# Substitutions in a nanobody against a DUF465 protein

The target is a bacterial DUF465 domain-containing protein.

Target sequence: MANSQQLRETLLRTDEEFRRLTEQHQDLKTRLHTLSHQLSRNGTEDLEKATLKKRKLQLKDRMEEILRQRHSPTDLATIGPSI

Starting nanobody, numbered sequentially along the chain: QVQLVETGGGLVQPGGSLRLSCTASGFDLGMNMLTWYRQAPGKQRELVAVIDSIDGSTNYTDSVRGRFTISRDNTKNMVYLQMNSLKPEDTAVYYCNVMGSSSWGQGTQVTVSS

Predicted starting complex, target first:
Amino acid sequence: MANSQQLRETLLRTDEEFRRLTEQHQDLKTRLHTLSHQLSRNGTEDLEKATLKKRKLQLKDRMEEILRQRHSPTDLATIGPSI
Amino acid sequence: QVQLVETGGGLVQPGGSLRLSCTASGFDLGMNMLTWYRQAPGKQRELVAVIDSIDGSTNYTDSVRGRFTISRDNTKNMVYLQMNSLKPEDTAVYYCNVMGSSSWGQGTQVTVSS
């Protein structure tokens, strides 16, 4: 029985891969927020936004996988998808 | 510390070809999206091409689709950009990077002029 926020905080201190993924995910989130407030530029910004969204999802999926493995490898019922 | 070195730029005539190379050190290129950007004088840096190391897919901005090809060599930790049918509007400094990084190399100049 683990608090999801407490587990995340523990992994940030103790798991280098989880820390790296968290930092990269936050950087992408910030960059996407910045791009969402800019006017489109001939579709090049559309490619960059789409690519950043795909990468952010990839990072989030790996972080969620690590959390499930540390929480319980066989418990798939209690944690829904995160946005 | 991540270091990116771009090479292969030069002066070519319209219709010519160049192949750009990028070497990365200090990290594993696997499981990353690898990119080429370009920046023309007075303009913002723009994404040109992407290769996704996870699923192998590629994508391009419309202005280069069908002319440029991004690829990688897993054995050499390198990424490439093959540029064919070059046009004057392709003139720029070209940069490679991993998707999401704000750390840039010096780039390589491509100049297309008759």
């Amino acid at each position: 029985m683990a608090n999801s926020q407490q587990l995340r905080e523990t992994l940030l201190r103790t798991d280098e891969e989880f820390r790296r993924l968290t930092e990269q995910h936050q950087d992408l989130k910030t960059r996407l927020h910045t791009l969402s407030h800019q006017l489109s530029r001939n579709g090049t910004e559309d490619l960059e936004k789409a690519t950043l969204k795909k990468r952010k999802l990839q990072l989030k999926d790996r972080m969620e996988e690590i959390l499930r493995q540390r929480h319980s490898p066989t418990d798939l019922a209690t944690i829904g998808p995160s946005i | 510390q991540v270091q990116l070195v771009e090479t292969g730029g030069g002066l070519v005539q319209p219709g010519g070809s160049l192949r750009l190379s990028c070497t990365a050190s200090g990290f594993d290129l696997g499981m990353n999206m690898l990119t080429w950007y370009r920046q023309a004088p007075g303009k913002q840096r723009e994404l040109v091409a992407v290769i996704d190391s996870i699923d192998g897919s590629t994508n391009y901005t419309d202005s280069v689709r069908g002319r440029f090809t991004i690829s990688r060599d897993n054995t050499k930790n390198m990424v490439y950009l093959q540029m064919n049918s070059l046009k004057p509007e392709d003139t720029a400094v070209y940069y490679c990077n991993v998707m999401g990084s704000s750390s840039w190399g010096q780039g390589t100049q491509v100049t297309v002029s008759s």

Every structure and outcome here comes from computational prediction, and no binding was measured.

## CDR2 and its neighboring loops

Trial 1. What happens when the starting nanobody, our first reference, takes V50L and I54M in CDR2 and G100N in CDR3?

Result: The calculation strongly disfavors the variant. In the reference, binder Val50 rests against target Thr51, Ile54 against Gln58, and Gly100 grazes Leu28, Arg31 and Leu52. The longer side chains may crowd this helical surface, but no reliable pose emerges to show it.

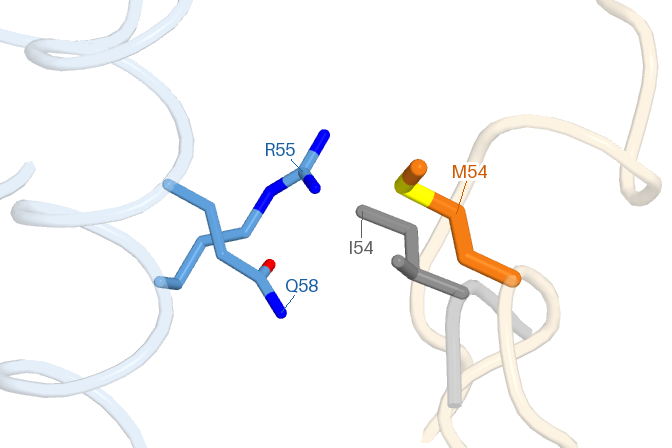
I54M by target Arg55 and Gln58, overlaid on the reference pose, with the old side chain gray, the new orange and target residues blue. Here and below, any dashes link polar atoms that lie close in one sampled model; only those that persist from model to model count as bonds in the text.

Trial 2. How does D55T in CDR2 fare alongside G100Y?

Result: This is expected to be a much weaker binder. Binder Asp55 forms a salt bridge with target Lys54, which neutral threonine cannot do, and tyrosine needs far more room than glycine. With the pose uncertain, either could be responsible.

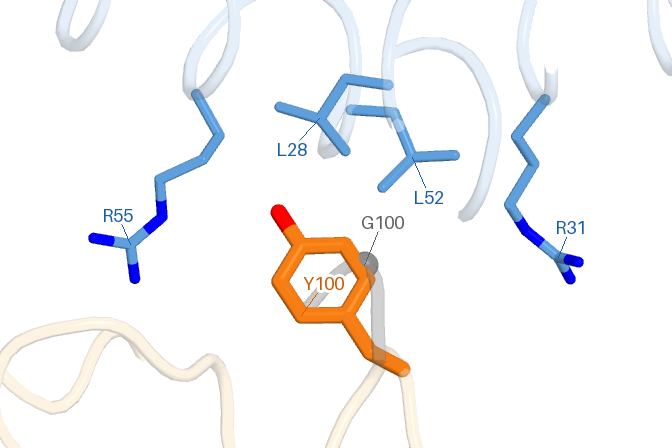
G100Y with target Leu28, Arg31, Leu52 and Arg55.

Trial 3. What about V50T with D55K?

Result: The pair is heavily disfavored. The model cannot place it convincingly. Threonine keeps valine's shape but brings a hydroxyl to the packing against target Thr51, while lysine would put a positive charge beside target Lys54, plausibly turning attraction into repulsion.

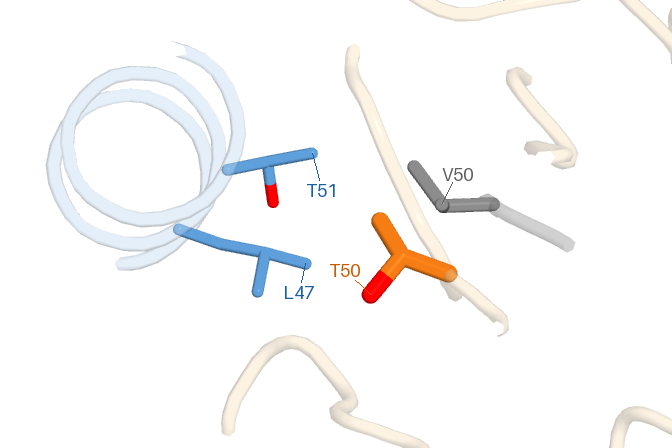
V50T with target Leu47 and Thr51.

Trial 4. What do M31D and M33D in CDR1 do together with V50Q?

Result: Much weaker binding is predicted. Binder Met31 hydrogen-bonds to target Arg55 through its backbone, and Met33 lies against Thr51, Lys54 and Arg55. Acids might seem suited to these basic neighbors, but lysine and arginine also have greasy stems that methionine can cover. Glutamine makes position 50 polar too, and no dependable pose remains.

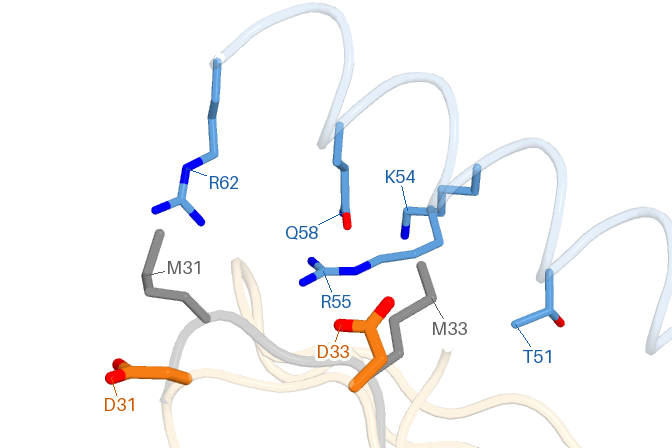
M33D and M31D near target Thr51, Lys54 and Arg55, overlaid on the reference pose.

Trial 5. How do D52Y and S57E in CDR2 combine with G100D?

Result: The calculation disfavors them by a wide margin. Binder Asp52 makes a salt bridge to target Lys54 and a hydrogen bond to Gln58, while Ser57 also hydrogen-bonds to Lys54. The docking becomes uncertain, so acids at 57 and 100 apparently cannot make up for disturbing this compact network.

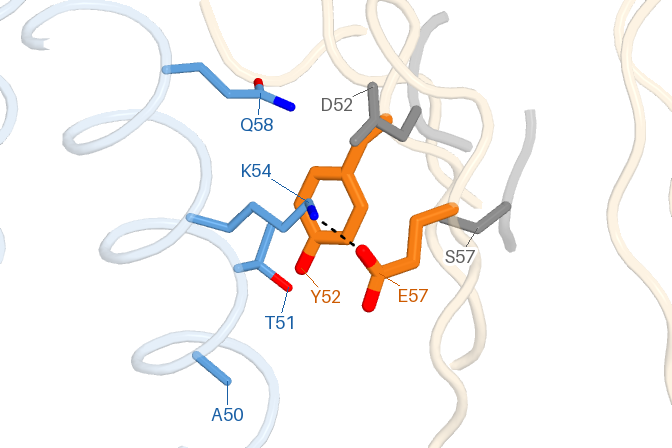
D52Y and S57E with target Thr51, Lys54 and Gln58.

## CDR1, CDR3 and the loop between them

Trial 6. What follows from M31N in CDR1 with M99V and S101K in CDR3?

Result: The variant is favored by the calculation and becomes the reference. Binder Asn31 keeps the hydrogen bond to target Arg55, as a backbone contact can. Met99 lay against target Glu48, Thr51 and Leu52, whereas Val99 leans on Arg55. Position 101 makes no lasting contact before or after. The compact valine may seat CDR3 better, though its contribution is not isolated.

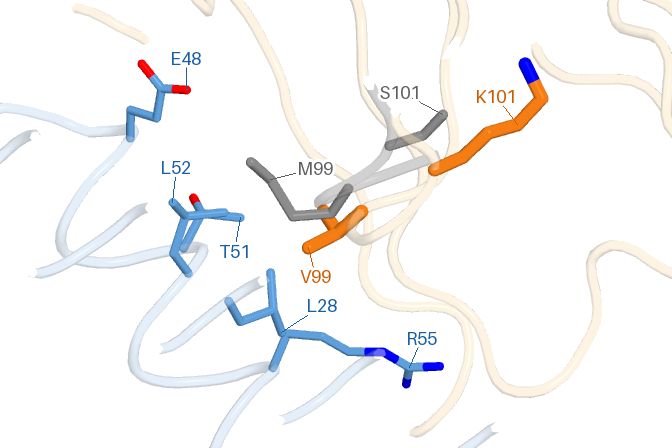
M99V and S101K with target Glu48, Thr51, Leu52 and Arg55.

Trial 7. Next, what of N31Q, V50F and D52S?

Result: The trio is strongly disfavored. Glutamine could in principle keep the backbone bond to target Arg55. Likelier problems are a bulky ring against Thr51 and the loss of a charged partner for Lys54, although there is no trustworthy pose to inspect.

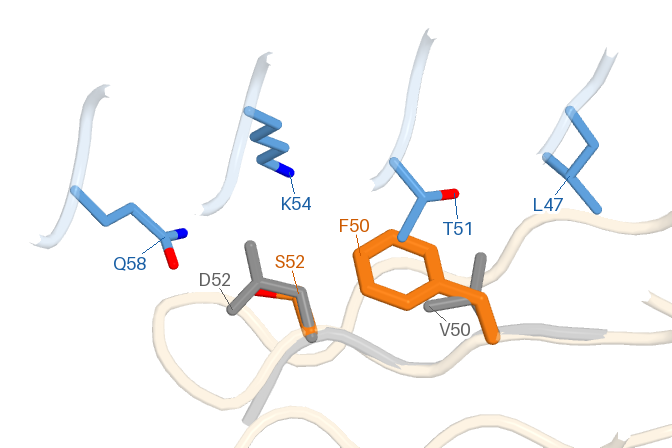
V50F and D52S near target Thr51, Lys54 and Gln58, overlaid on the reference pose.

Trial 8. Where do V50I, D55E and G100A lead?

Result: They give what is expected to be a far weaker binder. The nanobody docks differently. Binder Glu55 pairs with and rests on target Arg62 in place of Lys54, Ile50 only brushes Leu52 instead of packing on Thr51, and Ala100 meets Asp27. Even chemically conservative substitutions can, together, rearrange an interface.

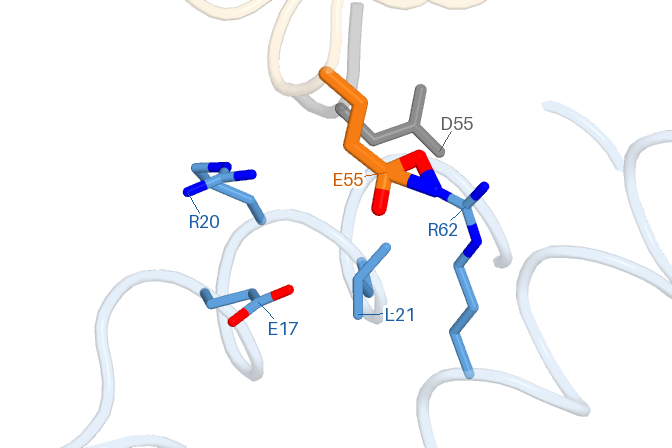
D55E with target Arg20 and Arg62, the reference binder overlaid on the variant's pose.

Trial 9. What is the effect of N31L, M33E and D55N?

Result: The calculation comes down heavily against them. Glutamate puts a charge where binder Met33 packs across target Thr51, Lys54 and Arg55, and asparagine keeps Asp55's shape without its charge for Lys54. Both could hurt, but the pose is too uncertain to separate them from Leu31.

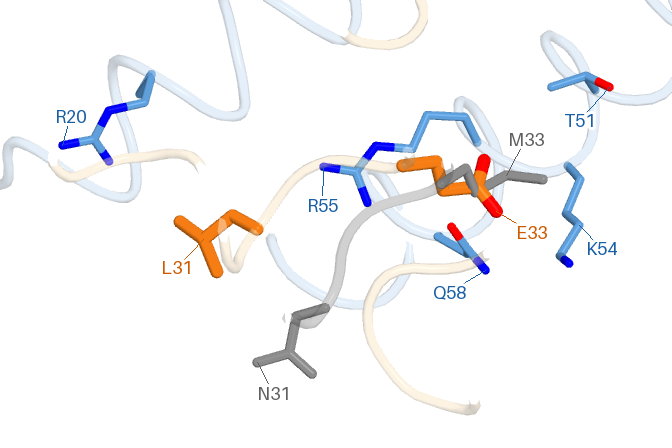
M33E and N31L with target Thr51, Lys54 and Arg55.

Trial 10. How does N59T in CDR2 fare with G100R?

Result: Binding is expected to be much weaker. Binder Asn59 sits against target Leu47, where branched threonine may fit differently. Arginine replaces a glycine that just reaches target Leu28, and might be repelled by nearby Arg31. The model finds no convincing placement.

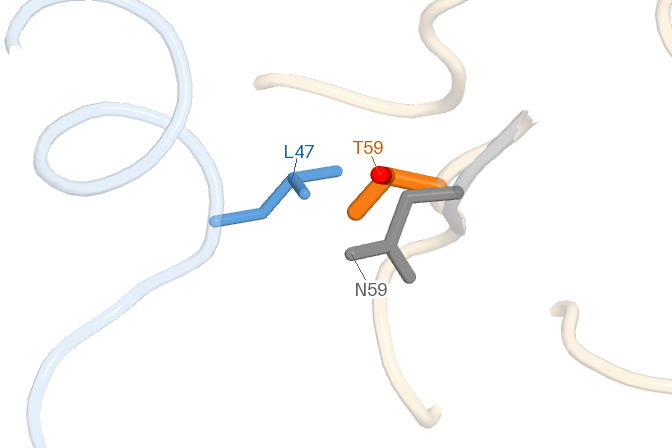
N59T beside target Leu47, overlaid on the reference pose.

Trial 11. What if D52Y and G100Y are paired?

Result: This combination is strongly disfavored. Each tyrosine has already appeared in a disfavored variant, and again the docking is unresolved. One removes binder Asp52's salt bridge to target Lys54, and the other may be too large for the space by Leu28.

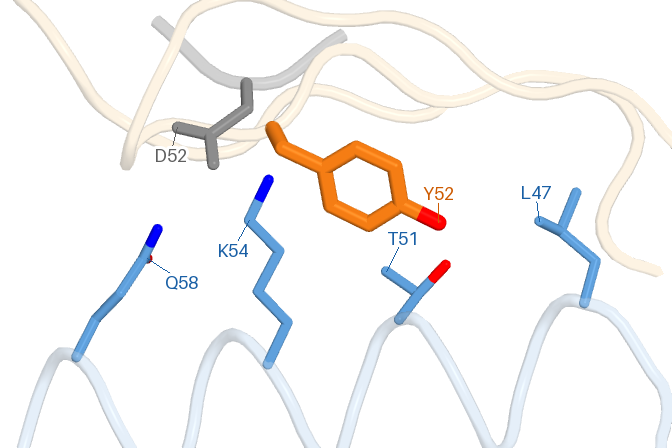
D52Y near target Lys54 and Gln58, overlaid on the reference pose.

Trial 12. What comes of L29I in CDR1 with G100V?

Result: The variant is expected to be a stronger binder and becomes the reference. Where glycine skimmed target Leu28, binder Val100 packs against Gln24, and the backbone of Val99 gains a hydrogen bond to target Arg31. Branched valine may hold the loop in a suitable shape. Position 29 has no stable target contact either way, but could contribute indirectly.

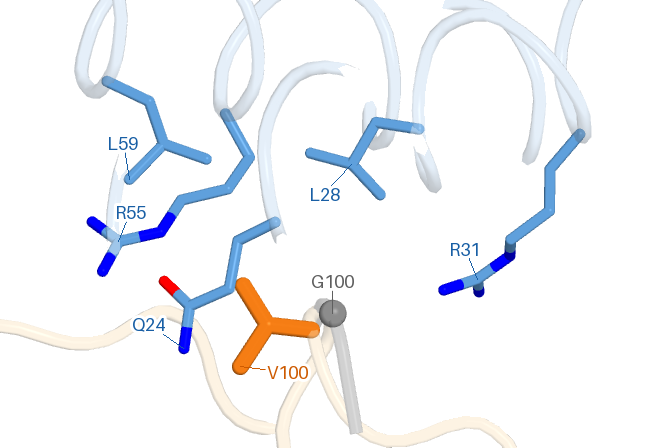
G100V with target Gln24, Leu28 and Arg31.

## The contacts with Gln24, Lys54 and Arg55

Trial 13. How do D52H, N59D and V100L compare?

Result: They are disfavored by a large margin. Histidine cannot supply Asp52's negative charge to target Lys54, aspartate brings a charge against greasy target Leu47, and leucine lengthens the side chain at Gln24. Without a credible pose, these remain possible causes only.

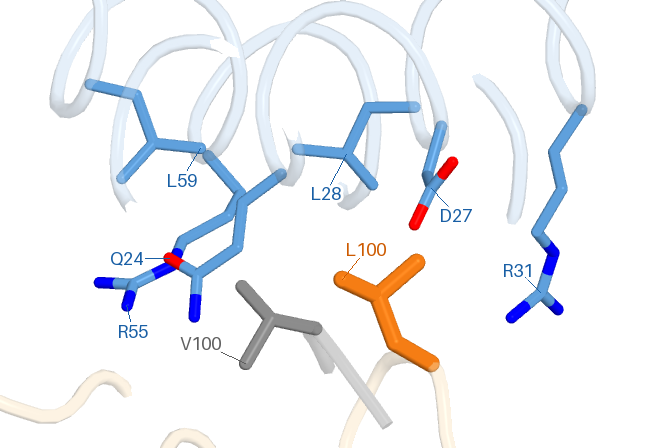
V100L with target Gln24, Asp27, Leu28 and Arg31.

Trial 14. What happens with N32K and M33Y in CDR1?

Result: A much weaker binder is predicted. Binder Asn32 hydrogen-bonds to target Arg55, which lysine would probably repel. A rigid tyrosine may also follow the surface of Thr51, Lys54 and Arg55 less well than flexible methionine. The binding position is left in doubt.

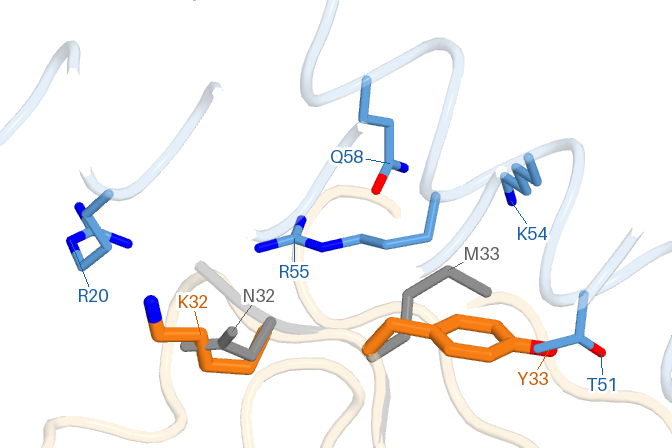
M33Y and N32K near target Lys54 and Arg55, overlaid on the reference pose.

Trial 15. What do D55V, S57Q and V100S bring?

Result: The calculation strongly disfavors the set. Binder Val55 makes no sustained contact and Gln57 only grazes target Lys54, so a salt bridge and a hydrogen bond disappear. Ser100 rests on Leu28 instead of Gln24. The hydrogen bonds from binder Asn32 to Arg55 and Val99 to Arg31 also go, suggesting a wider loosening.

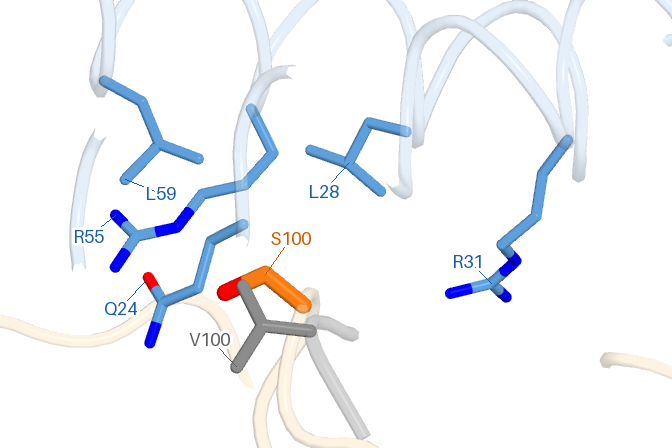
V100S with target Gln24, Leu28 and Arg31.

Trial 16. And N32W with D52E?

Result: This pair is expected to bind far more weakly. Tryptophan replaces the small amide that bonds to target Arg55. Glutamate keeps Asp52's charge but may overreach Lys54 and Gln58. No clear pose emerges, so either change could be decisive.

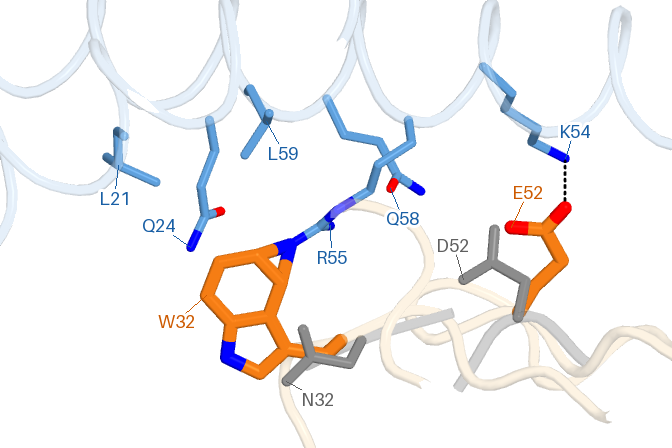
N32W and D52E with target Lys54, Arg55 and Gln58.

Trial 17. How does V50S fare with V100L?

Result: The variant is heavily disfavored. Binder Ser50 adds a hydrogen bond to its packing on target Thr51, Leu100 spreads over Gln24, Asp27 and Leu28, and Asp52 gains packing on Lys54. However, binder Val99 loses its backbone bond to target Arg31, and framework Tyr37 stops packing on Glu48. Those losses may outweigh the added contacts.

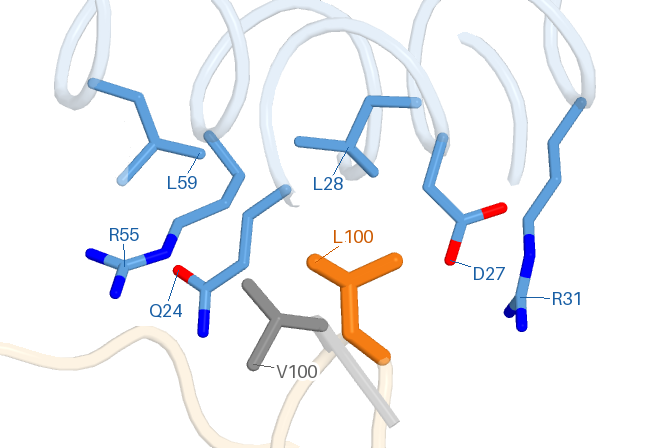
V100L with target Gln24, Asp27, Leu28 and Arg31.

## What this target wants

The best design is the reference from trial 12, carrying L29I, M31N, M99V, G100V and S101K. The calculation favors it greatly over the start, with moderate confidence in its interface.

Final sequence: QVQLVETGGGLVQPGGSLRLSCTASGFDIGNNMLTWYRQAPGKQRELVAVIDSIDGSTNYTDSVRGRFTISRDNTKNMVYLQMNSLKPEDTAVYYCNVVVKSSWGQGTQVTVSS

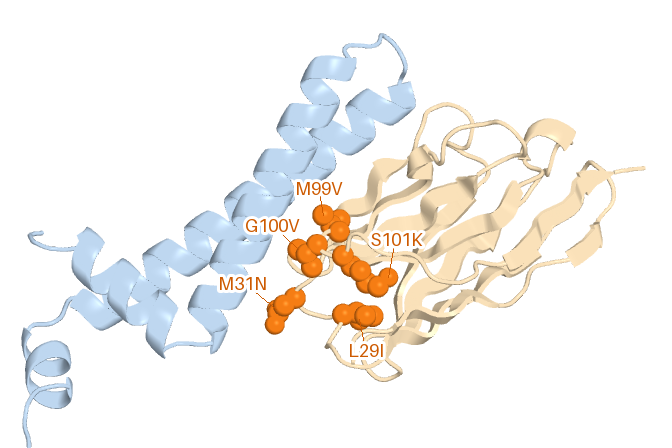
The final complex, target pale blue and binder pale orange, with side chains that differ from the start as orange spheres.

The predictions favor short polar side chains around target Lys54: binder Asp52 and Asp55 for salt bridges, and Ser57 for a hydrogen bond. Target Arg55 takes hydrogen bonds from binder Asn32 and the backbone at 31, while flexible Met33 covers it along with Thr51 and Lys54. Compact valines are favored at binder positions 50, 99 and 100, packing on target Thr51, Arg55 and Gln24 respectively, with the backbone at 99 reaching Arg31.

The remaining contacts are best left in place: binder Tyr37 with target Glu48, Glu46 and Thr61 with target Thr44, and binder Leu47 and Asn59 with target Leu47.

The predictions argue against removing or lengthening the acids at 52 and 55, putting charge or bulk at 32 and 33, replacing Val50, or exceeding valine's size at 100. Because substitutions always came in groups, these preferences are inferences from combinations.